Engineer: The target is N-acetyl-gamma-glutamyl-phosphate reductase from Gammaproteobacteria, possibly just one domain of it.

Target sequence: MLNTLIVGASGYAGAELVTYVNRHPDMTITALTVSAQSNDAGKLISDLHPQLKGIVDLPLQPMSDISEFSGGVDVVFLRHRA

Starting antibody Fv, with the heavy (HC) and light (LC) chains each numbered sequentially: VH: EVKLEESGGGLVQPGGSMKLSCAASGFPFSILDMDWVRQSPEKGLEWVAEIASKADGYAIHYAESVKGRFTVSRDDSKSSVYLQMNSLRAEDTGIYYCSGSSLNYWGQGTLVTVSA VL: QVVLTQSPGIMSASPGEKVTITCSASSSVSYMYWFQQKPGTSPKLWIYSTSNLASGVPARFRGSGSGTSYSLTISRMEAEDAATYYCQQYDDDSDTFGGGTKLEIK

Backbone model:
Amino acid sequence: MLNTLIVGASGYAGAELVTYVNRHPDMTITALTVSAQSNDAGKLISDLHPQLKGIVDLPLQPMSDISEFSGGVDVVFLRHRA
Amino acid sequence: EVKLEESGGGLVQPGGSMKLSCAASGFPFSILDMDWVRQSPEKGLEWVAEIASKADGYAIHYAESVKGRFTVSRDDSKSSVYLQMNSLRAEDTGIYYCSGSSLNYWGQGTLVTVSA
Amino acid sequence: QVVLTQSPGIMSASPGEKVTITCSASSSVSYMYWFQQKPGTSPKLWIYSTSNLASGVPARFRGSGSGTSYSLTISRMEAEDAATYYCQQYDDDSDTFGGGTKLEIK
């Protein structure tokens, strides 16, 4: 079981990755993060991507709010470039 | 779980061309941003190029030192990213790494030597 | 474009010493990333988003900083920590790396 932390999760790439991890039998989503200055901090991923409502309703958290993870957490970085 | 393998390096004359390939496995390639990073003893690590995922419009960025000479591309059906290098110079000599997920995953590199 | 300046370029430390490596940015950045590289191997992500240790990184490592000033600290040097460390940043148009700090064991 891979516990996945997704960094920079709010955009379309984030929604695709969330969908992939949610459907994968050997993976789970640990947390979704955005930058501290993001207008999306505190929103649910499903608020930004309605296809996820009732499927993945996880909050987008500032990285500063994330408890330290030790052992067994995989990190996927999604950078937002134009 | 994620594996990146570069190929296509070798010896090339100044002014010549070379195409590098990177094959990926162990994760859904189409959702990852992919990068090329090179390394030489003189300059250390130097980012070269990025190509974004489909969801981010395949946006492409280059380091100023390679702009106009190098072209990055990807083929999601083959889980591969490529670097076409033209008008090669001695300063392009180095180990070229394929990297994914914003420099989180790295291959073992392929050596490019530009020498007469 | 942001220029990253690492200091020192090379240093030695005895086992048990505290080690501090600095990375100075020419303009403010939001986060700093650190990579460890040993001879004959690829770089490894070591510290992400300024202060988070990558998987498998010993707890003696710390990342800190903000704005233009960032550091990697080893609370007690171990022989296995001898390597080259690179800082790295991302902004709108480019990634840049620092010039590296080669850390040797005495």

Analyst: Nothing here is measured in a lab; every structure and every outcome is a computational prediction.

Engineer: The first trial is HC N104D, in CDR-H3, where the asparagine only grazes target F77. What happens?

Analyst: The edit is expected to reduce affinity, so the starting design remains the reference. The variant has no reliable pose. Aspartate keeps the size but adds a charge and loses a hydrogen-bond donor, which may suit this hydrophobic target strand poorly.

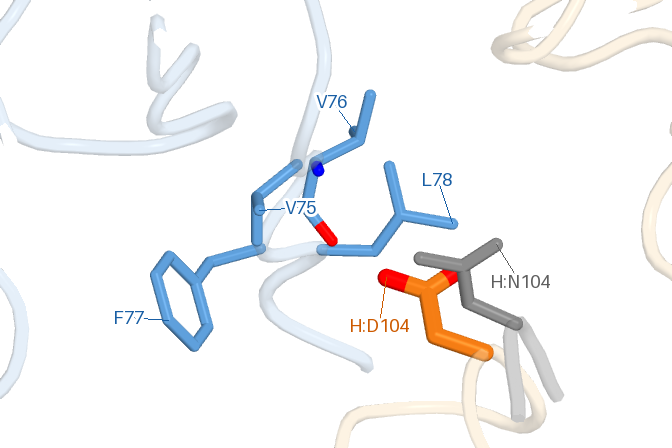
HC N104D beside target V75, V76, F77 and L78, with the old side chain gray, the new one orange and target residues blue. Each close-up shows one of several predicted models, with close polar atoms joined by dashes; only those that persist from model to model count as bonds in the text.

Engineer: What about HC P28F? That CDR-H1 proline rests against target Y20.

Analyst: It is computed to be unfavorable, and the reference stands. No dependable binding mode emerges. Proline may help shape the loop, or phenylalanine may be too large for the space beside the target helix.

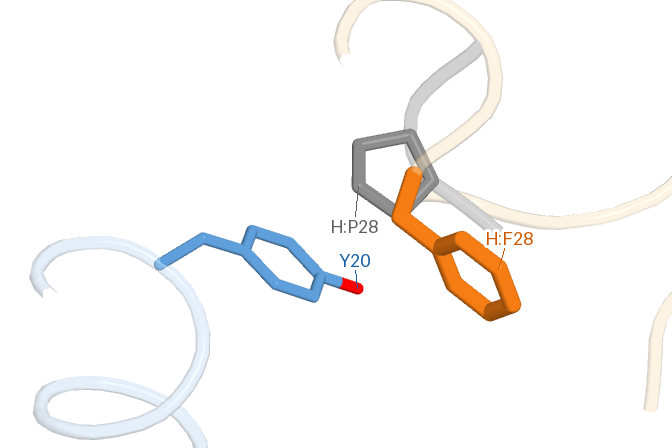
HC P28F near target Y20, with the variant laid onto the reference pose.

Engineer: Next come LC Y31Q and LC Y90I. The CDR-L1 tyrosine brushes target S35, A36 and M63, and the CDR-L3 one lies against target R81.

Analyst: Together they are expected to reduce affinity, and neither is kept. The pose is uncertain. An aromatic face is a good partner for arginine, so losing LC Y90 could matter, but either edit might be responsible.

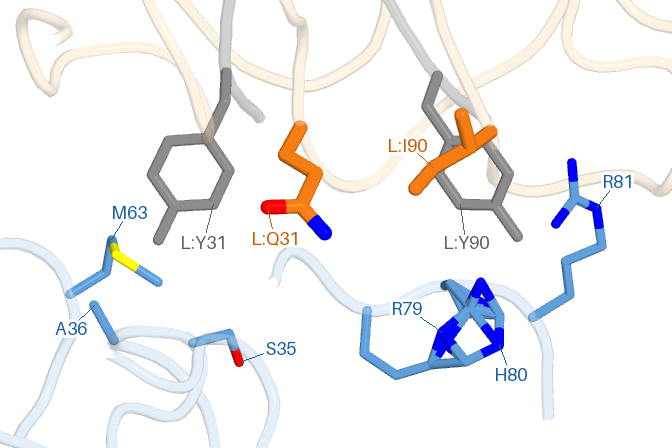
LC Y31Q and Y90I with target S35, A36, M63, R79, H80 and R81.

Engineer: How do HC I31L and LC N52F fare? The CDR-H1 isoleucine contacts target E16 and L17, while the CDR-L2 asparagine hardly reaches target M63.

Analyst: This pair is expected to enhance affinity and becomes the reference. HC L31 keeps both contacts and adds target Y20. LC F52 settles against target M63, I66 and S67, and elsewhere HC E50 gains a hydrogen bond to target H80. Better coverage of two largely hydrophobic helical patches is a plausible reason, though the credit cannot be divided.

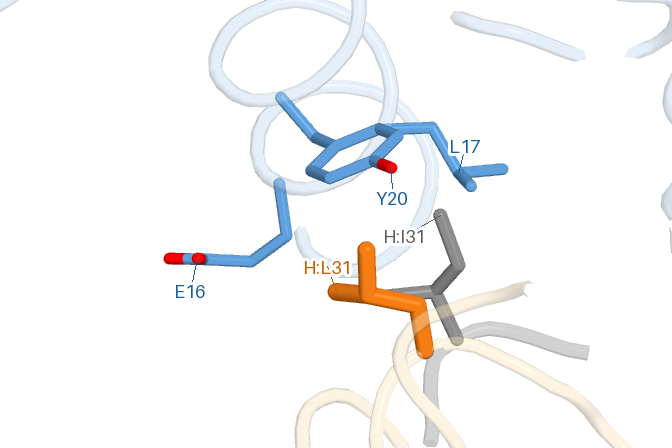
HC I31L against target E16, L17 and Y20.

Engineer: On that reference, take HC D56Q with LC Y33F. The CDR-H2 aspartate forms a salt bridge with target R79, and the CDR-L1 tyrosine sits on target L78.

Analyst: The combination is computed to be strongly unfavorable and is dropped. Its placement on the target is unreliable. Glutamine removes the charge that pairs with the arginine, which is my main suspect, but the lost tyrosine hydroxyl could also contribute.

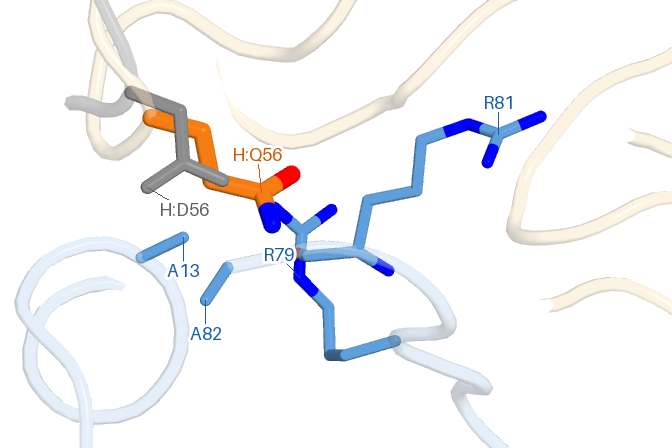
HC D56Q, laid onto the reference pose, among target A13, R79, R81 and A82.

Engineer: And HC D56N with LC Y48R? Besides the bridge to target R79, this involves a framework tyrosine that covers target L5, V76 and L78.

Analyst: Affinity is expected to fall sharply, so the reference holds. No credible pose is found. Asparagine has the shape of aspartate without its charge, and arginine brings a charge to a hydrophobic patch. Either could be costly.

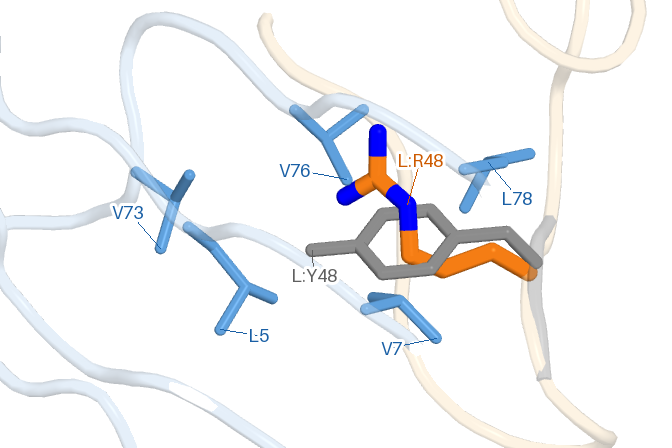
LC Y48R, laid onto the reference pose, with target L5, V7, V73, V76 and L78.

Engineer: Now HC L31H and HC D56M, replacing the leucine on target E16, L17 and Y20 and the aspartate paired with target R79.

Analyst: These are computed to be unfavorable and are not carried forward. The antibody shifts: HC H31 now meets target L2 and V75, and HC M56 meets target Y20 and F77. HC A55 reaches target H24 and M27, and HC H61 reaches target R81, but HC F27 leaves target L17, Y20 and F77. The new contacts apparently do not make up for the original arrangement.

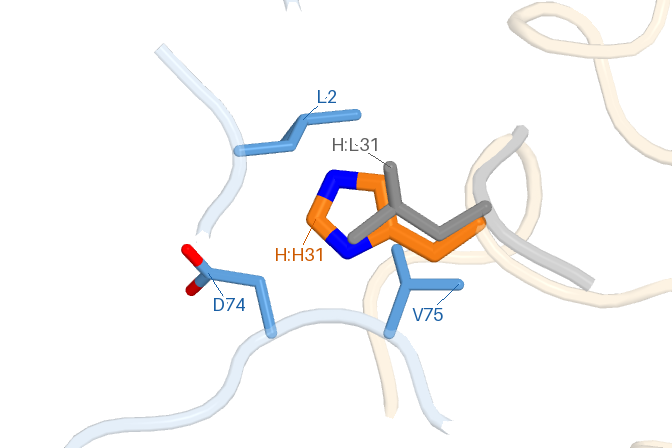
HC L31H near target L2, D74 and V75, with the old binder laid onto the new pose.

Engineer: Suppose HC L31F comes with LC F52N. That changes the same leucine and restores asparagine where the phenylalanine contacts target M63, I66 and S67.

Analyst: The prediction is reduced affinity, and the reference keeps both residues. There is no trustworthy pose to inspect. A rigid ring at HC 31 may crowd the target helix, and the reversion presumably gives up hydrophobic contact, but the trial does not separate the two.

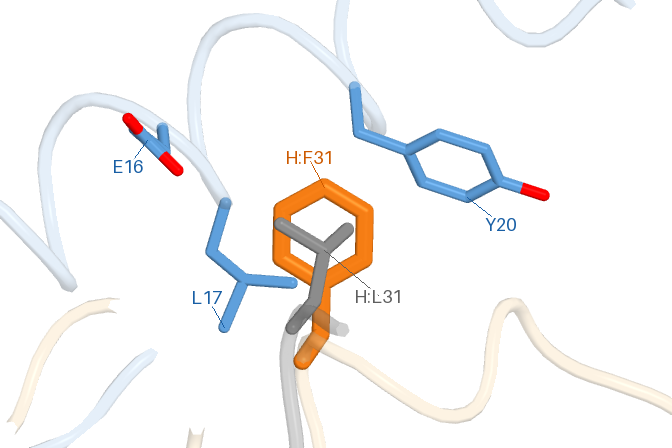
HC L31F beside target E16, L17 and Y20.

Engineer: What does LC D93E do? This CDR-L3 aspartate makes only glancing contact with target R81.

Analyst: It is computed to be about neutral and is not adopted. Glutamate is just as marginal against target R81, so the extra length seems to offer little. Elsewhere, HC Y105 loses a hydrogen bond to the backbone of target V76, with no evident net cost.

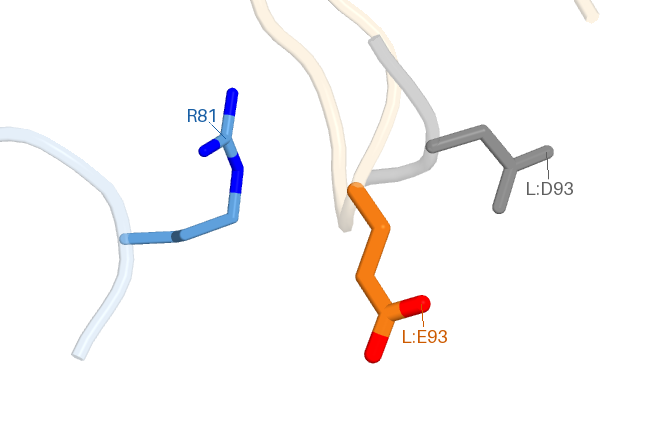
LC D93E next to target R81.

Engineer: Consider HC D56T alone, again at the salt bridge with target R79.

Analyst: A large reduction in affinity is expected, leaving the reference unchanged. The variant cannot be placed with confidence. Threonine is neutral and branched, and cannot make the bridge. With no accompanying edit, this shows that the position matters to the prediction in its own right.

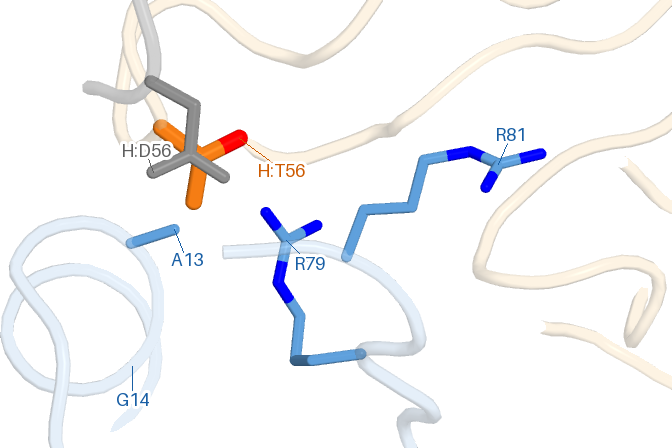
HC D56T, laid onto the reference pose, with target A13, G14, R79 and R81.

Engineer: And HC D56E, which changes the length of that acidic partner for target R79?

Analyst: It is computed to be unfavorable, though less so than threonine, and aspartate stays. The pose is again uncertain. Across the substitutions here, I infer that both charge and reach count: one extra methylene may put the carboxylate in the wrong place.

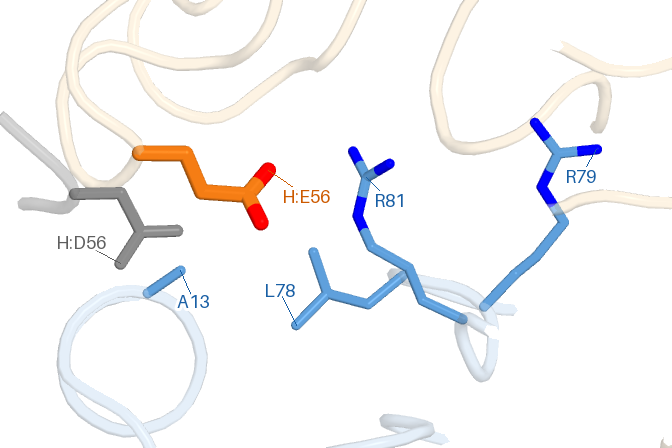
HC D56E among target A13, L78, R79 and R81.

Engineer: Then HC N104R. In the current reference, this asparagine hydrogen-bonds to the backbone of target V76.

Analyst: That edit is expected to reduce affinity greatly and is discarded. No convincing pose results. Since aspartate is also unfavorable in the starting design, the position probably prefers a compact, neutral amide to either charge.

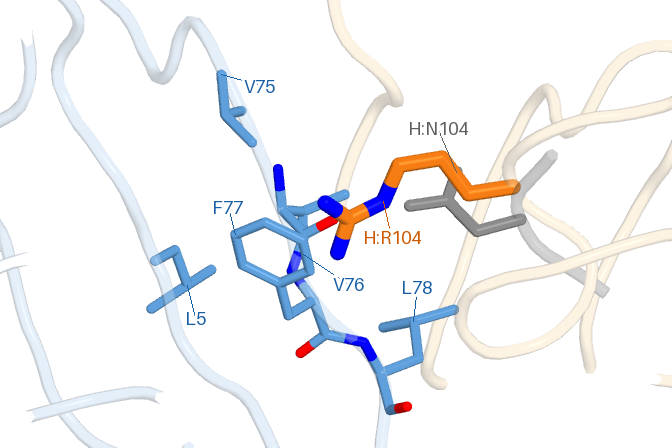
HC N104R, laid onto the reference pose, near target L5, V75, V76, F77 and L78.

Engineer: What about HC S101N and HC S102G in CDR-H3? Both serines hydrogen-bond to the backbone of target L78. HC S102 also bonds to target H80, including its backbone, and lies against both residues.

Analyst: The pair is computed to be strongly favorable and becomes the reference. HC N101 bonds to the backbone of both target V76 and L78 and rests on target F77. HC G102 keeps a hydrogen bond to target H80 through its own backbone. HC H61 gains contact with target R81, while the bonds from HC E50 to target H80 and from HC Y105 to target V76 disappear. The amide may grip the strand better while glycine gives the loop room, but neither edit is tried alone.

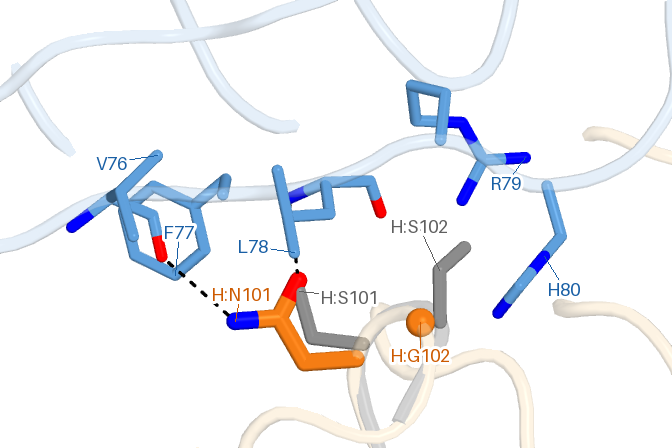
HC S101N and S102G along target V76, F77, L78, R79 and H80.

Engineer: From there, take HC F27Y and LC S55N. The CDR-H1 phenylalanine contacts target Y20 and F77, and the CDR-L2 serine skims target V73 and D74.

Analyst: Expected affinity is essentially unchanged, so the reference stays. HC Y27 has no consistent target contact, and LC N55 remains peripheral. The contacts do not explain why losing that aromatic packing costs so little.

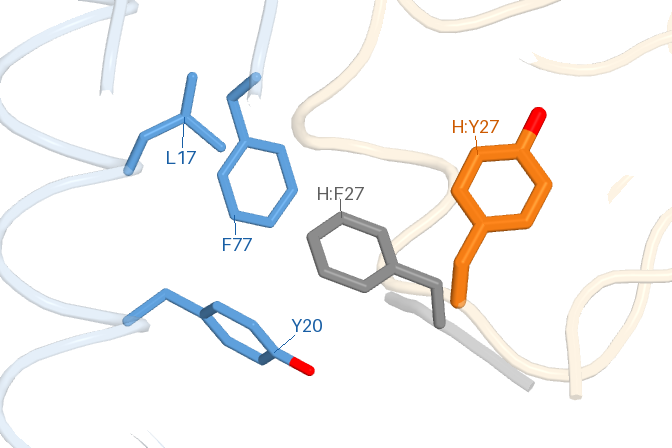
HC F27Y with target L17, Y20 and F77.

Engineer: Next are HC G102R and HC N104D. The glycine backbone bonds to target H80, and the asparagine bonds to the backbone of target V76.

Analyst: They are computed to be very unfavorable, and both are dropped. HC R102 lies against target L78 and H80 but brings its positive charge near target R81. HC D104 scarcely touches target V76. HC A55 picks up target E16, while HC H61 loses target R81. Repulsion and the missing hydrogen bonds could both contribute; HC N104D is already unfavorable alone in the starting design, so arginine cannot take all the blame.

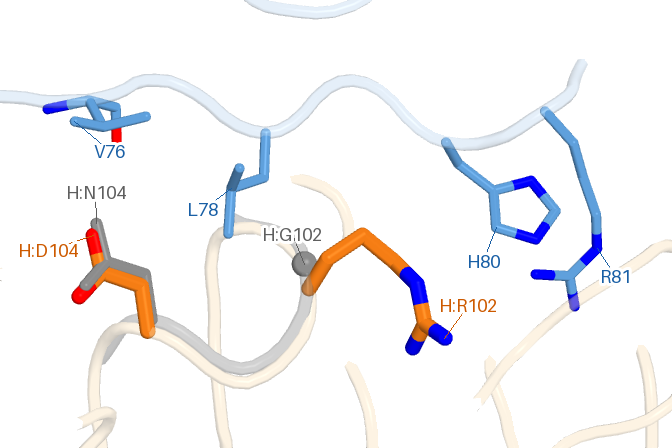
HC G102R and N104D beside target V76, L78, H80 and R81.

Engineer: How about HC D33A? This CDR-H1 aspartate also has a salt bridge with target R79.

Analyst: The edit is expected to enhance affinity and joins the reference. Alanine makes no steady target contact, so the contacts do not account for the gain. Perhaps, with HC D56 already pairing with target R79, a second carboxylate costs more to strip of water than it returns.

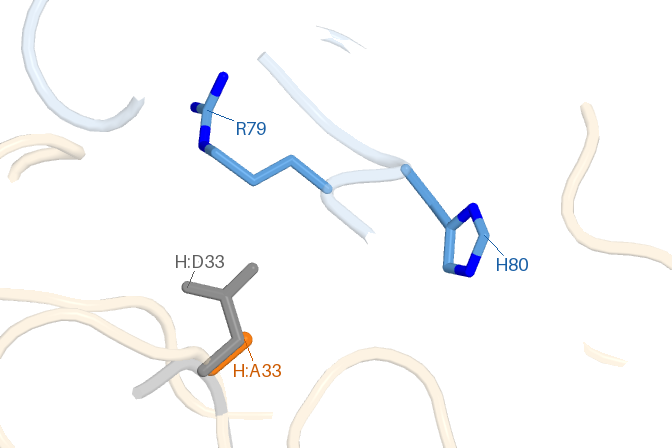
HC D33A near target R79 and H80.

Engineer: Which design comes out best overall?

Analyst: The one carrying HC I31L, D33A, S101N and S102G with LC N52F. It is expected to enhance affinity greatly over the start, and its modelled interface is confident.

Final sequence: VH: EVKLEESGGGLVQPGGSMKLSCAASGFPFSLLAMDWVRQSPEKGLEWVAEIASKADGYAIHYAESVKGRFTVSRDDSKSSVYLQMNSLRAEDTGIYYCSGNGLNYWGQGTLVTVSA VL: QVVLTQSPGIMSASPGEKVTITCSASSSVSYMYWFQQKPGTSPKLWIYSTSFLASGVPARFRGSGSGTSYSLTISRMEAEDAATYYCQQYDDDSDTFGGGTKLEIK

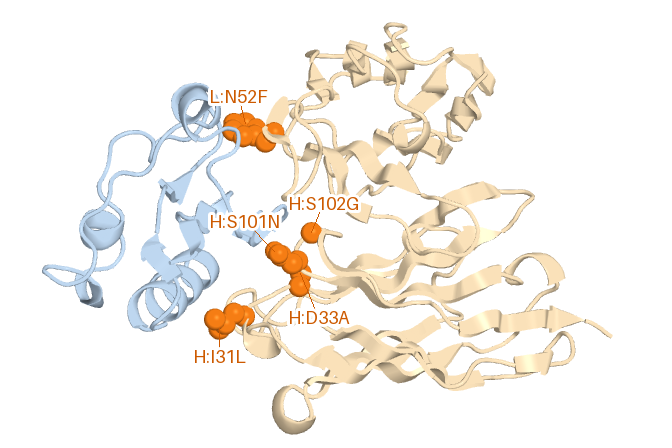
The whole final complex, with the target pale blue, the binder pale orange and side chains that differ from the start as orange spheres.

Engineer: So what does this target want from a binder?

Analyst: The predictions favor neutral amides at HC 101 and 104, bonding to the backbone of target V76 and L78, with glycine at HC 102. They favor hydrophobic cover on either side. HC P28, L31 and L32 meet the surface around target L17, Y20 and F77, LC Y48 covers target L5, V76 and L78, and LC Y31 and F52 meet the patch at target M63.

For target R79, they favor aspartate specifically at HC 56, with alanine preferred over a second acid at HC 33. HC E50 and LC D95 pair with target R81, although no trial tests them.

They disfavor replacing HC D56, even with glutamate, putting either charge at HC 104, and swapping HC P28 for phenylalanine. On the weaker evidence of paired edits, they also argue against rings at HC 31, arginine at HC 102 or LC 48, and giving up LC Y31 and Y90 together.